# Mutational analysis of a minibinder against the ferric uptake regulation protein

A tyrosine stands out from a helix at the centre of the chosen site on the ferric uptake regulation protein of Epsilonproteobacteria, with an arginine beside it and an alanine one turn away. Mutants of a 68-residue minibinder against this surface were each compared with the parent sequence, the best design up to that point. All structures and binding outcomes were computational predictions, and none came from an experiment.

Target sequence: MKEILKQDEIIEDLKKIVKQKGLKYTEQREIVLSILLSADDHLTAEEIYNKIKTEYPNTNVGIATVYRALSFLEEVELIASINFGTDGKKYESNAKSHHDHLICTDCGLIVEFVDDEIEKRQEKIAKANKFKITDHSMQLYGLCEACQ

Starting binder: QSSFYDSPDEQLVAALYKELQDSGDPRTLRELVAAWDALDGDYDEGSPAYRRFMARVRRMWRRRQRRR

This is the structural model for those sequences.
Amino acid sequence: MKEILKQDEIIEDLKKIVKQKGLKYTEQREIVLSILLSADDHLTAEEIYNKIKTEYPNTNVGIATVYRALSFLEEVELIASINFGTDGKKYESNAKSHHDHLICTDCGLIVEFVDDEIEKRQEKIAKANKFKITDHSMQLYGLCEACQ
Amino acid sequence: QSSFYDSPDEQLVAALYKELQDSGDPRTLRELVAAWDALDGDYDEGSPAYRRFMARVRRMWRRRQRRR
């Protein structure tokens, strides 16, 4: 219930942004955003495409269409991506609470975390350099237990 | 027209997009996206805009392949 109501608000934001930019509203952008809003995990473009073919079988969508929708949604900051280095990207909606990532460079396992002590150290560094932190993003690349 | 989705042309655009994304060439990727946005969904194969877009896609793809 609450997640559905929040999703409707975010979809209305997409509609406003598209109208403000003078662009044609497309069903494909809305569908891609809806899939990411409902997902519990990060998804690749291919995984999103497969979900569309399963859940919206009558929609005109190809894999390049998904890439274009993702590019737009990321540009307008409704979604974010994580790089696997050379292995490509996974995507998530920006509705999630802030977190950082551990990323296995061999198998692509993503572990989400927040650590208050790291946050405190970041604030101390900012103060020492007379910065006000407004945002941060941290990805740590390495090997999970299985890939060691 | 409406046959672009899952067509060989769309598959080529997707392959180029992924290649540019994976190789970390953000400048060329932005150029591809800008050209694609200018097409504004006009996927009519008889359209000069569509033909010009696909010609650019084919040129970019050939250049990427010769570096392998």

The binder's first helix initially ran from Glu10, at the target's Gly62–Thr65 segment, past target Tyr67 to Gln21, beside target Lys89 and Tyr91. Its second helix presented Trp36 and Asp37 to target Arg68. All mutations below were in the binder.

## 1. Gln21→Arg and Asp22→Lys

This mutant scored below the parent sequence. Gln21 had packed against target Lys89 and hydrogen-bonded to Tyr91, while Asp22 grazed Thr86 and Gly88. Added positive charge near that lysine may have been unwelcome, but no reliable binding pose emerged to confirm this.

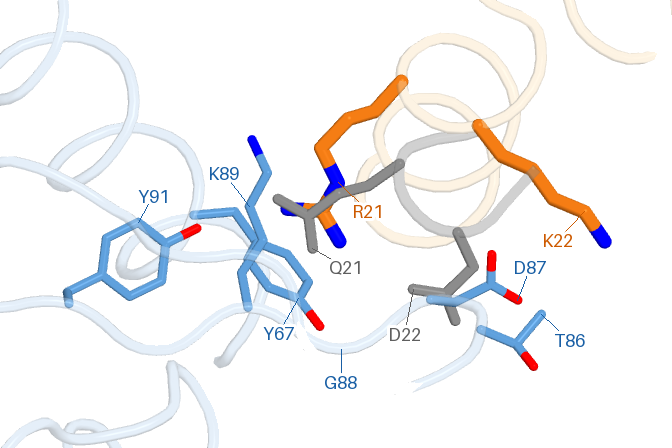
Gln21→Arg and Asp22→Lys near target Lys89 and Tyr91, with old side chains in gray, new ones in orange and target residues in blue. Each close-up shows one of several predicted models, with close polar atoms joined by dashes; a bond that most other predictions lack is treated as absent in the text.

## 2. Ala14→Gly

Ala14→Gly left the prediction essentially unchanged, and the parent sequence was retained. The alanine methyl had rested on target Ala64 and Tyr67, which glycine only brushed. Compensation may have come from binder Glu10, which gained a hydrogen bond to the target's Ile63 backbone, and binder Lys18, which settled against Tyr67.

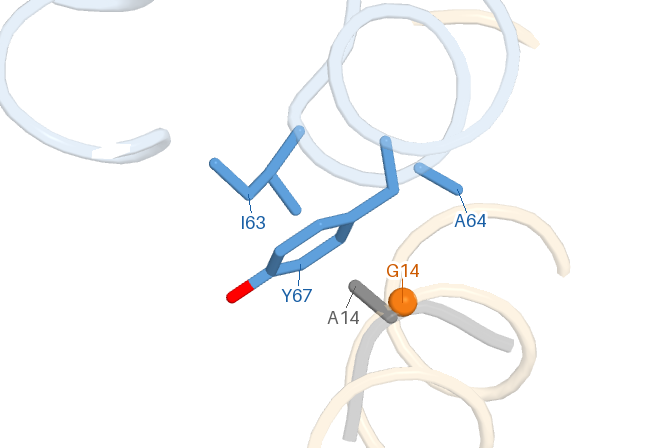
Ala14→Gly with target Ile63, Ala64 and Tyr67.

## 3. Glu10→Phe and Asp40→Glu

The calculation strongly disfavored this pair. Glu10 had hydrogen-bonded to the target backbone at Gly62, Ala64 and Thr65, which a phenyl ring cannot do. That loss seemed a likelier cause than lengthening loop residue Asp40, which hardly reached target Lys24, although the mutant could not be placed with confidence.

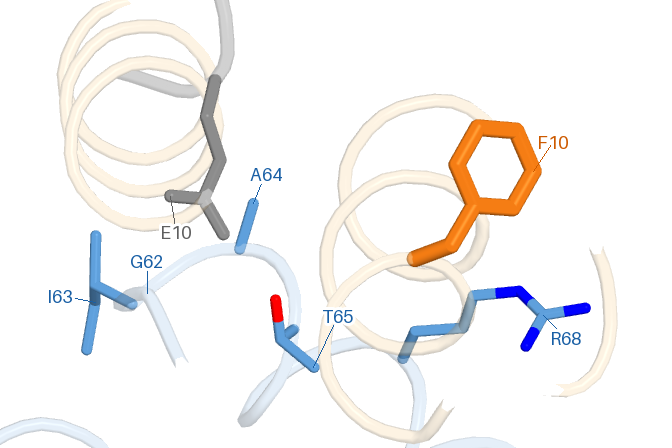
Glu10→Phe laid onto the parent pose, with target Gly62 to Thr65 and Arg68.

## 4. Asp22→Asn

This mutant scored about level with the parent sequence and was not adopted. Asparagine packed against target Asp87, whereas aspartate had only skimmed Thr86 and Gly88. The negative charge at this edge of the interface appeared dispensable.

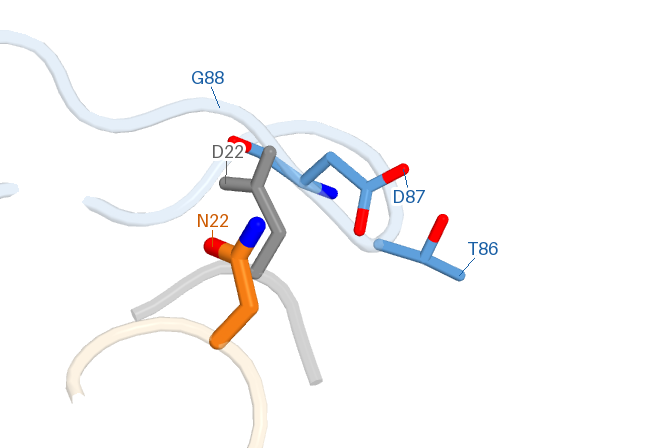
Asp22→Asn with target Thr86, Asp87 and Gly88.

## 5. Asp37→Arg and Asp40→Gln

Together these mutations were expected to hurt binding severely. Asp37 had formed a salt bridge with target Arg68, so an arginine there would probably exchange attraction for repulsion. Removing the acid near target Lys24 may have added to the cost, and no dependable pose was found.

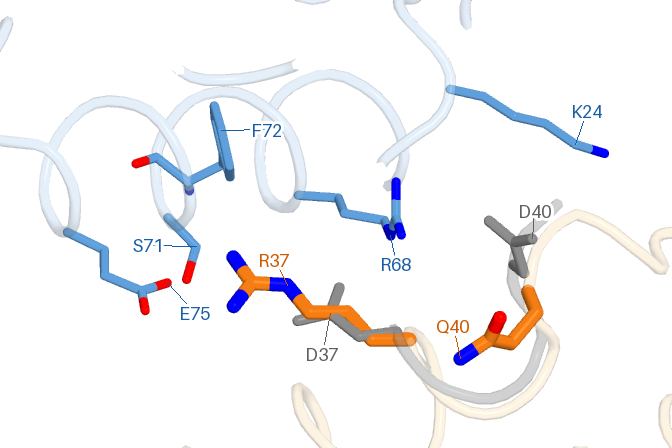
Asp37→Arg and Asp40→Gln laid onto the parent pose, with target Lys24 and Arg68.

## 6. Ala14→Ser and Asp22→Met

The double mutant scored far below the parent sequence. Serine brought a hydroxyl to the largely nonpolar contact with target Ala64 and Tyr67, and methionine put a hydrophobic chain beside the target's Thr86–Gly88 stretch. The binder's placement became uncertain, and either mutation could have been responsible.

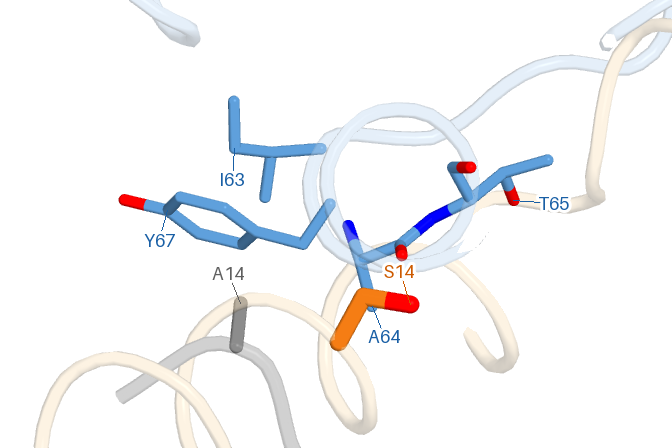
Ala14→Ser laid onto the parent pose, with target Ala64 and Tyr67.

## 7. Asp6→Ala and Val13→Ala

These truncations were heavily disfavored. Asp6, in the binder's N-terminal loop, had made a hydrogen bond to target Tyr49 and a salt bridge with Lys53, while Val13 had covered target Ala64. The mutant lacked a convincing pose, plausibly because it gave up polar anchoring and nonpolar packing together.

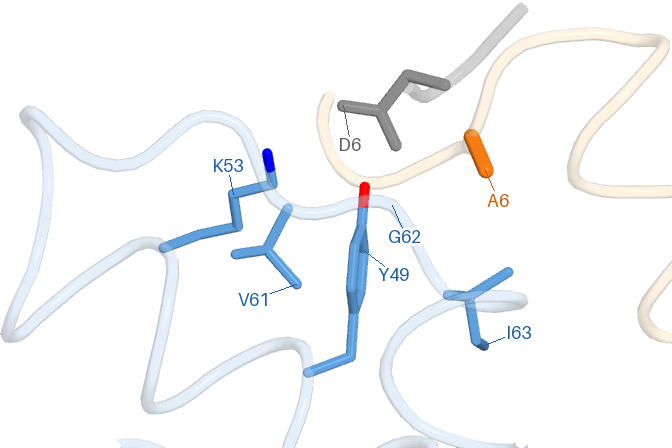
Asp6→Ala with target Tyr49 and Lys53.

## 8. Lys18→Glu and Asp22→Pro

The calculation placed this mutant well below the parent sequence. Neither original residue had done more than graze the target, so lost contacts explained little. Glutamate may have repelled nearby target Asp87, or proline may have distorted the first helix, but the pose was too uncertain to tell.

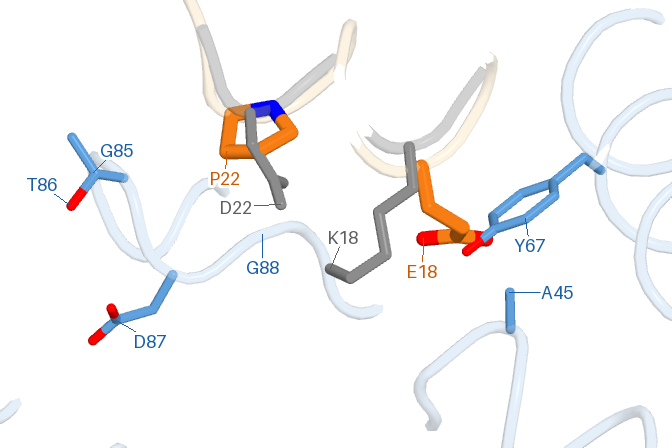
Lys18→Glu and Asp22→Pro laid onto the parent pose, with target Tyr67 and Asp87.

## 9. Ala14→Val and Val33→Pro

This combination was expected to hurt binding. A branched valine may have crowded target Ala64 and Tyr67. Proline, replacing a valine that lightly touched target Ser71, could equally have disrupted the second helix. No trustworthy pose was available to distinguish these possibilities.

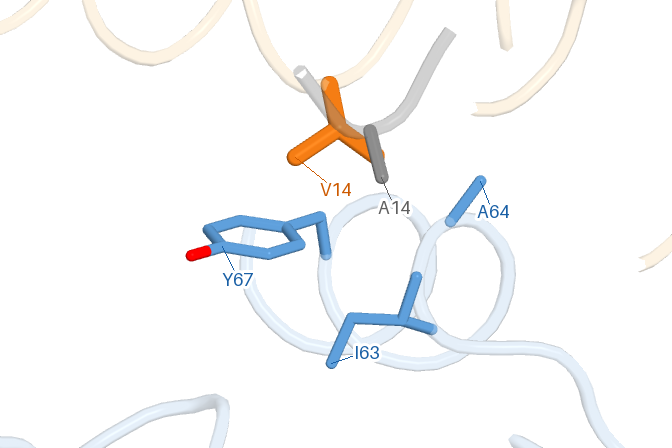
Ala14→Val with target Ile63, Ala64 and Tyr67.

## 10. Trp36→Phe

Trp36→Phe was favored by the calculation, and the mutant became the parent sequence. Phenylalanine packed on target Ala64 and Arg68, as tryptophan had. Meanwhile, binder Gln21 reached target Tyr67, and binder Glu10 traded its hydrogen bond to the target's Thr65 side chain for one to the Ile63 backbone. The smaller ring perhaps let the helices seat more comfortably.

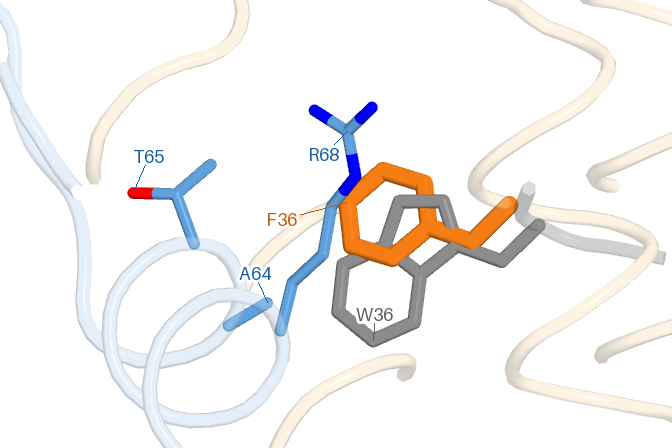
Trp36→Phe with target Ala64, Thr65 and Arg68.

## 11. Glu10→Asp and Gln21→Phe

This pair scored far below the new parent sequence. Aspartate shortened the acid that bonded to the target's Ile63–Thr65 backbone, and phenylalanine removed the amide that bonded to target Tyr91. Both ends of the first helix were thus altered at once, and no reliable pose remained.

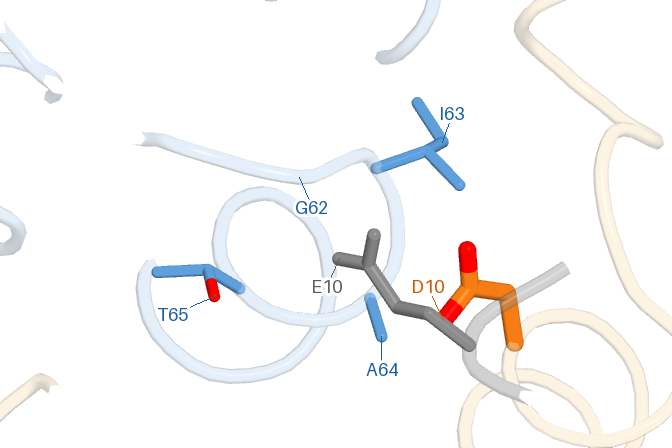
Glu10→Asp with target Gly62, Ile63, Ala64 and Thr65.

## 12. Gln21→Phe and Pro26→Arg

A large loss of binding was predicted for this mutant. Gln21 had engaged target Tyr67, Lys89 and Tyr91, whereas Pro26, in the second helix, had no persistent target contact. Any effect of the arginine may therefore have been indirect, though the modelled complex was too uncertain to interpret.

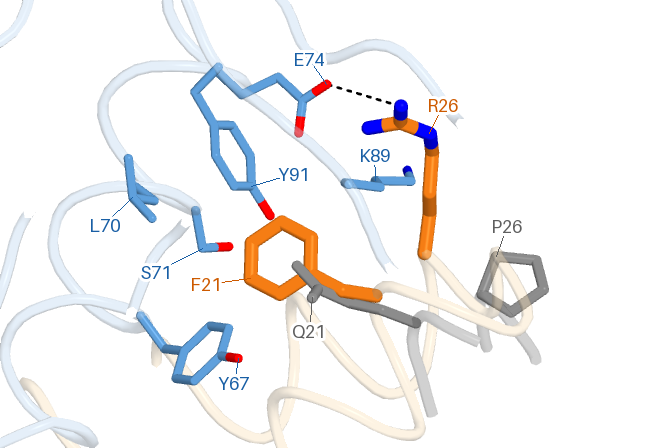
Gln21→Phe and Pro26→Arg, with target Tyr67, Lys89 and Tyr91.

## 13. Gln21→Phe

On its own, Gln21→Phe was strongly disfavored. The ring packed against target Tyr67, Ser71 and Lys89, but the hydrogen bond to Tyr91 was lost. In this background the new packing apparently did not repay that loss, and this mutation could have sufficed to explain the two preceding results.

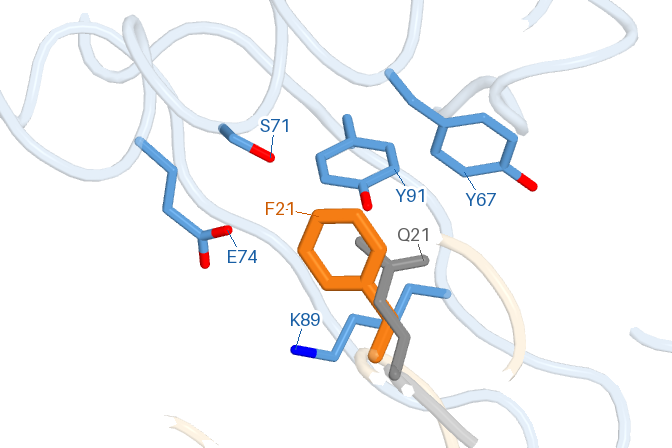
Gln21→Phe with target Tyr67, Ser71, Lys89 and Tyr91.

## 14. Phe4→Asn and Ala14→Tyr

These mutations were expected to hurt considerably, and the binder was not confidently placed. Phe4 had only skimmed target Thr65, but Ala14 had fitted against target Ile63, Ala64 and Tyr67. Tyrosine was probably too bulky there, although serine, valine and tyrosine had each been tried only alongside another mutation.

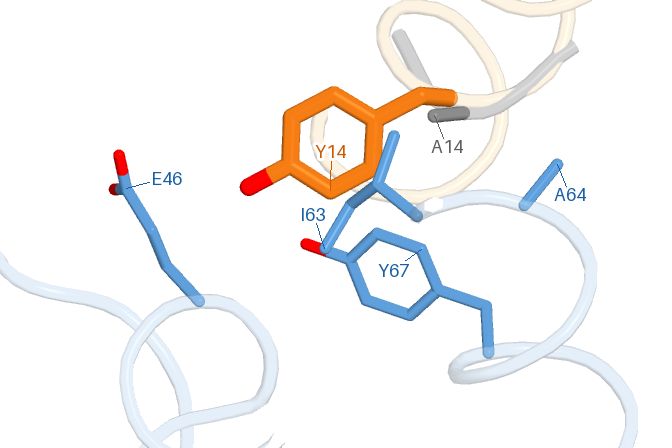
Ala14→Tyr laid onto the parent pose, with target Ile63, Ala64 and Tyr67.

## 15. Glu10→Asp and Val33→Thr

This mutant scored above the parent sequence and replaced it. Aspartate kept the hydrogen bonds to the target's Ile63 and Ala64 backbone but lost that to Thr65. Threonine, similar in shape to valine, turned a packing contact with target Ser71 into a hydrogen bond. Binder Arg30 also came to rest on target Glu75, while binder Tyr5 left Thr65. The new polar pairing may have helped, but neither mutation was tested alone.

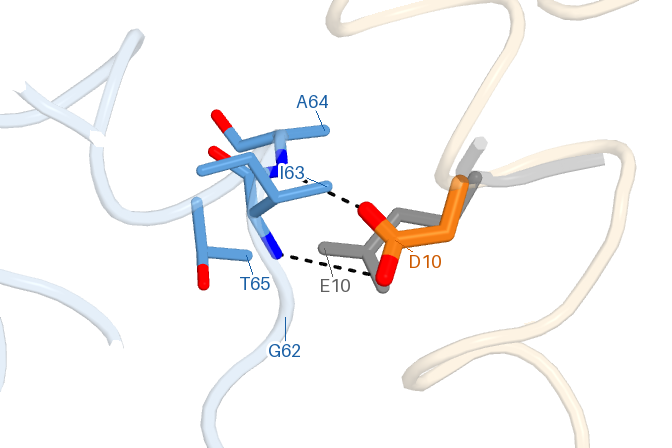
Glu10→Asp with target Gly62, Ile63, Ala64 and Thr65.

## 16. Ala14→Gly and Gln21→Phe

The calculation favored this pair, and both mutations were carried forward. Phe21 now packed among target Tyr67, Leu70, Ser71 and Tyr91, and its backbone hydrogen-bonded to Lys89. Compared with mutant 13, it had gained the leucine and the second tyrosine as neighbours. Glycine, which made only glancing contact with target Ile63, Ala64 and Tyr67, may have freed the helix to seat the ring more deeply. However, Asp10 and Thr33 were also present this time and could have contributed.

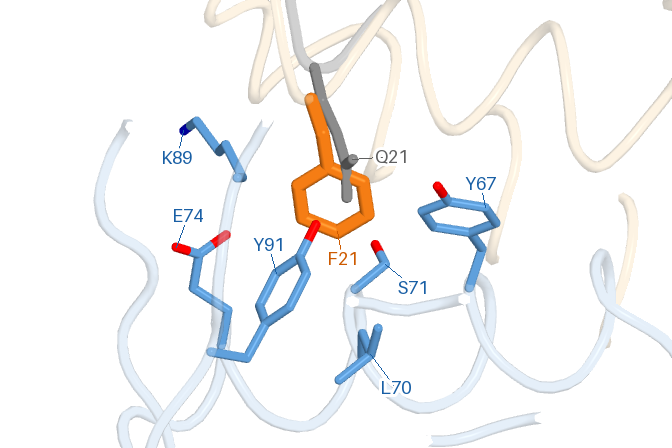
Gln21→Phe with target Tyr67, Leu70, Ser71, Lys89 and Tyr91.

## 17. Phe21→Leu and Arg30→Phe

This mutant scored far below the parent sequence and was discarded. Leucine removed the aromatic ring from between target Tyr67 and Tyr91, and phenylalanine could not sustain the salt bridge from Arg30 to target Glu75. Either loss might explain why no credible pose was found.

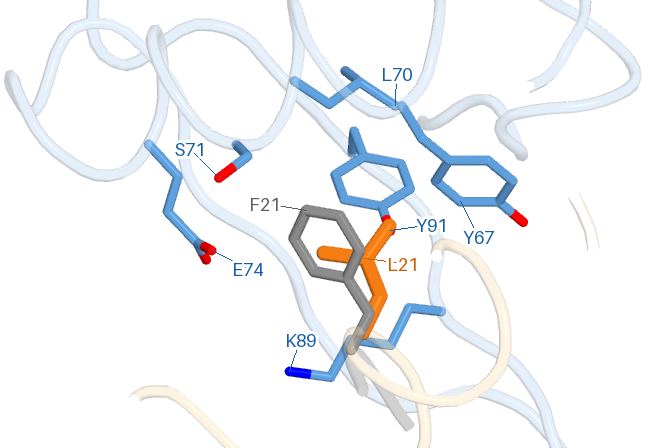
Phe21→Leu laid onto the parent pose, with target Tyr67, Leu70 and Tyr91.

## The best design and the preferences of the site

Mutant 16 was the best design, combining Glu10→Asp, Ala14→Gly, Gln21→Phe, Val33→Thr and Trp36→Phe. It scored far above the starting binder, and its interface was predicted with confidence.

Final binder: QSSFYDSPDDQLVGALYKELFDSGDPRTLRELTAAFDALDGDYDEGSPAYRRFMARVRRMWRRRQRRR

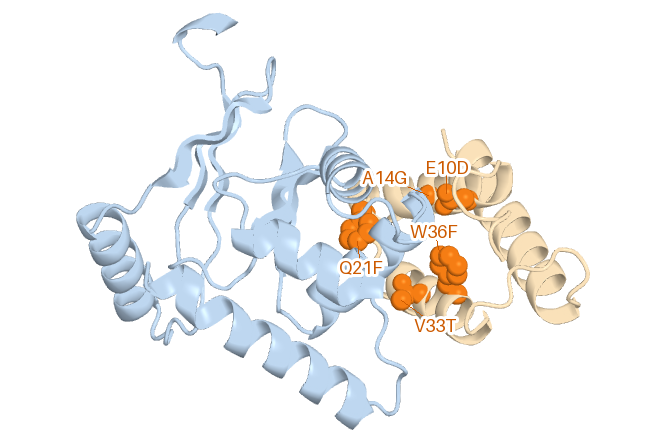
The final complex, with the target in pale blue, the binder in pale orange and side chains that differ from the start as orange spheres.

The predictions favored a nonpolar centre, with binder Val13 and Phe36 over target Ala64, Tyr17 and Lys18 against target Tyr67, and glycine or alanine at position 14. Phenylalanine was preferred to tryptophan at 36. At 21 it was favored only alongside Asp10, Gly14 and Thr33, when it reached target Leu70 and Tyr91; in the earlier background glutamine scored much higher.

Around this centre, the favored designs matched the target's polar groups. They offered acids at binder position 6 for Tyr49 and Lys53, at 10 for the Ile63–Ala64 backbone, at 37 for Arg29 and Arg68, and at 40 for Lys24. They also offered a hydroxyl at 33 for Ser71 and an arginine at 30 for Glu75.

The calculation disfavored mutants that stripped these charges, enlarged residue 14, added positive charge near target Lys89 or introduced proline into a helix. These features appeared best avoided, although each was inferred from paired mutations.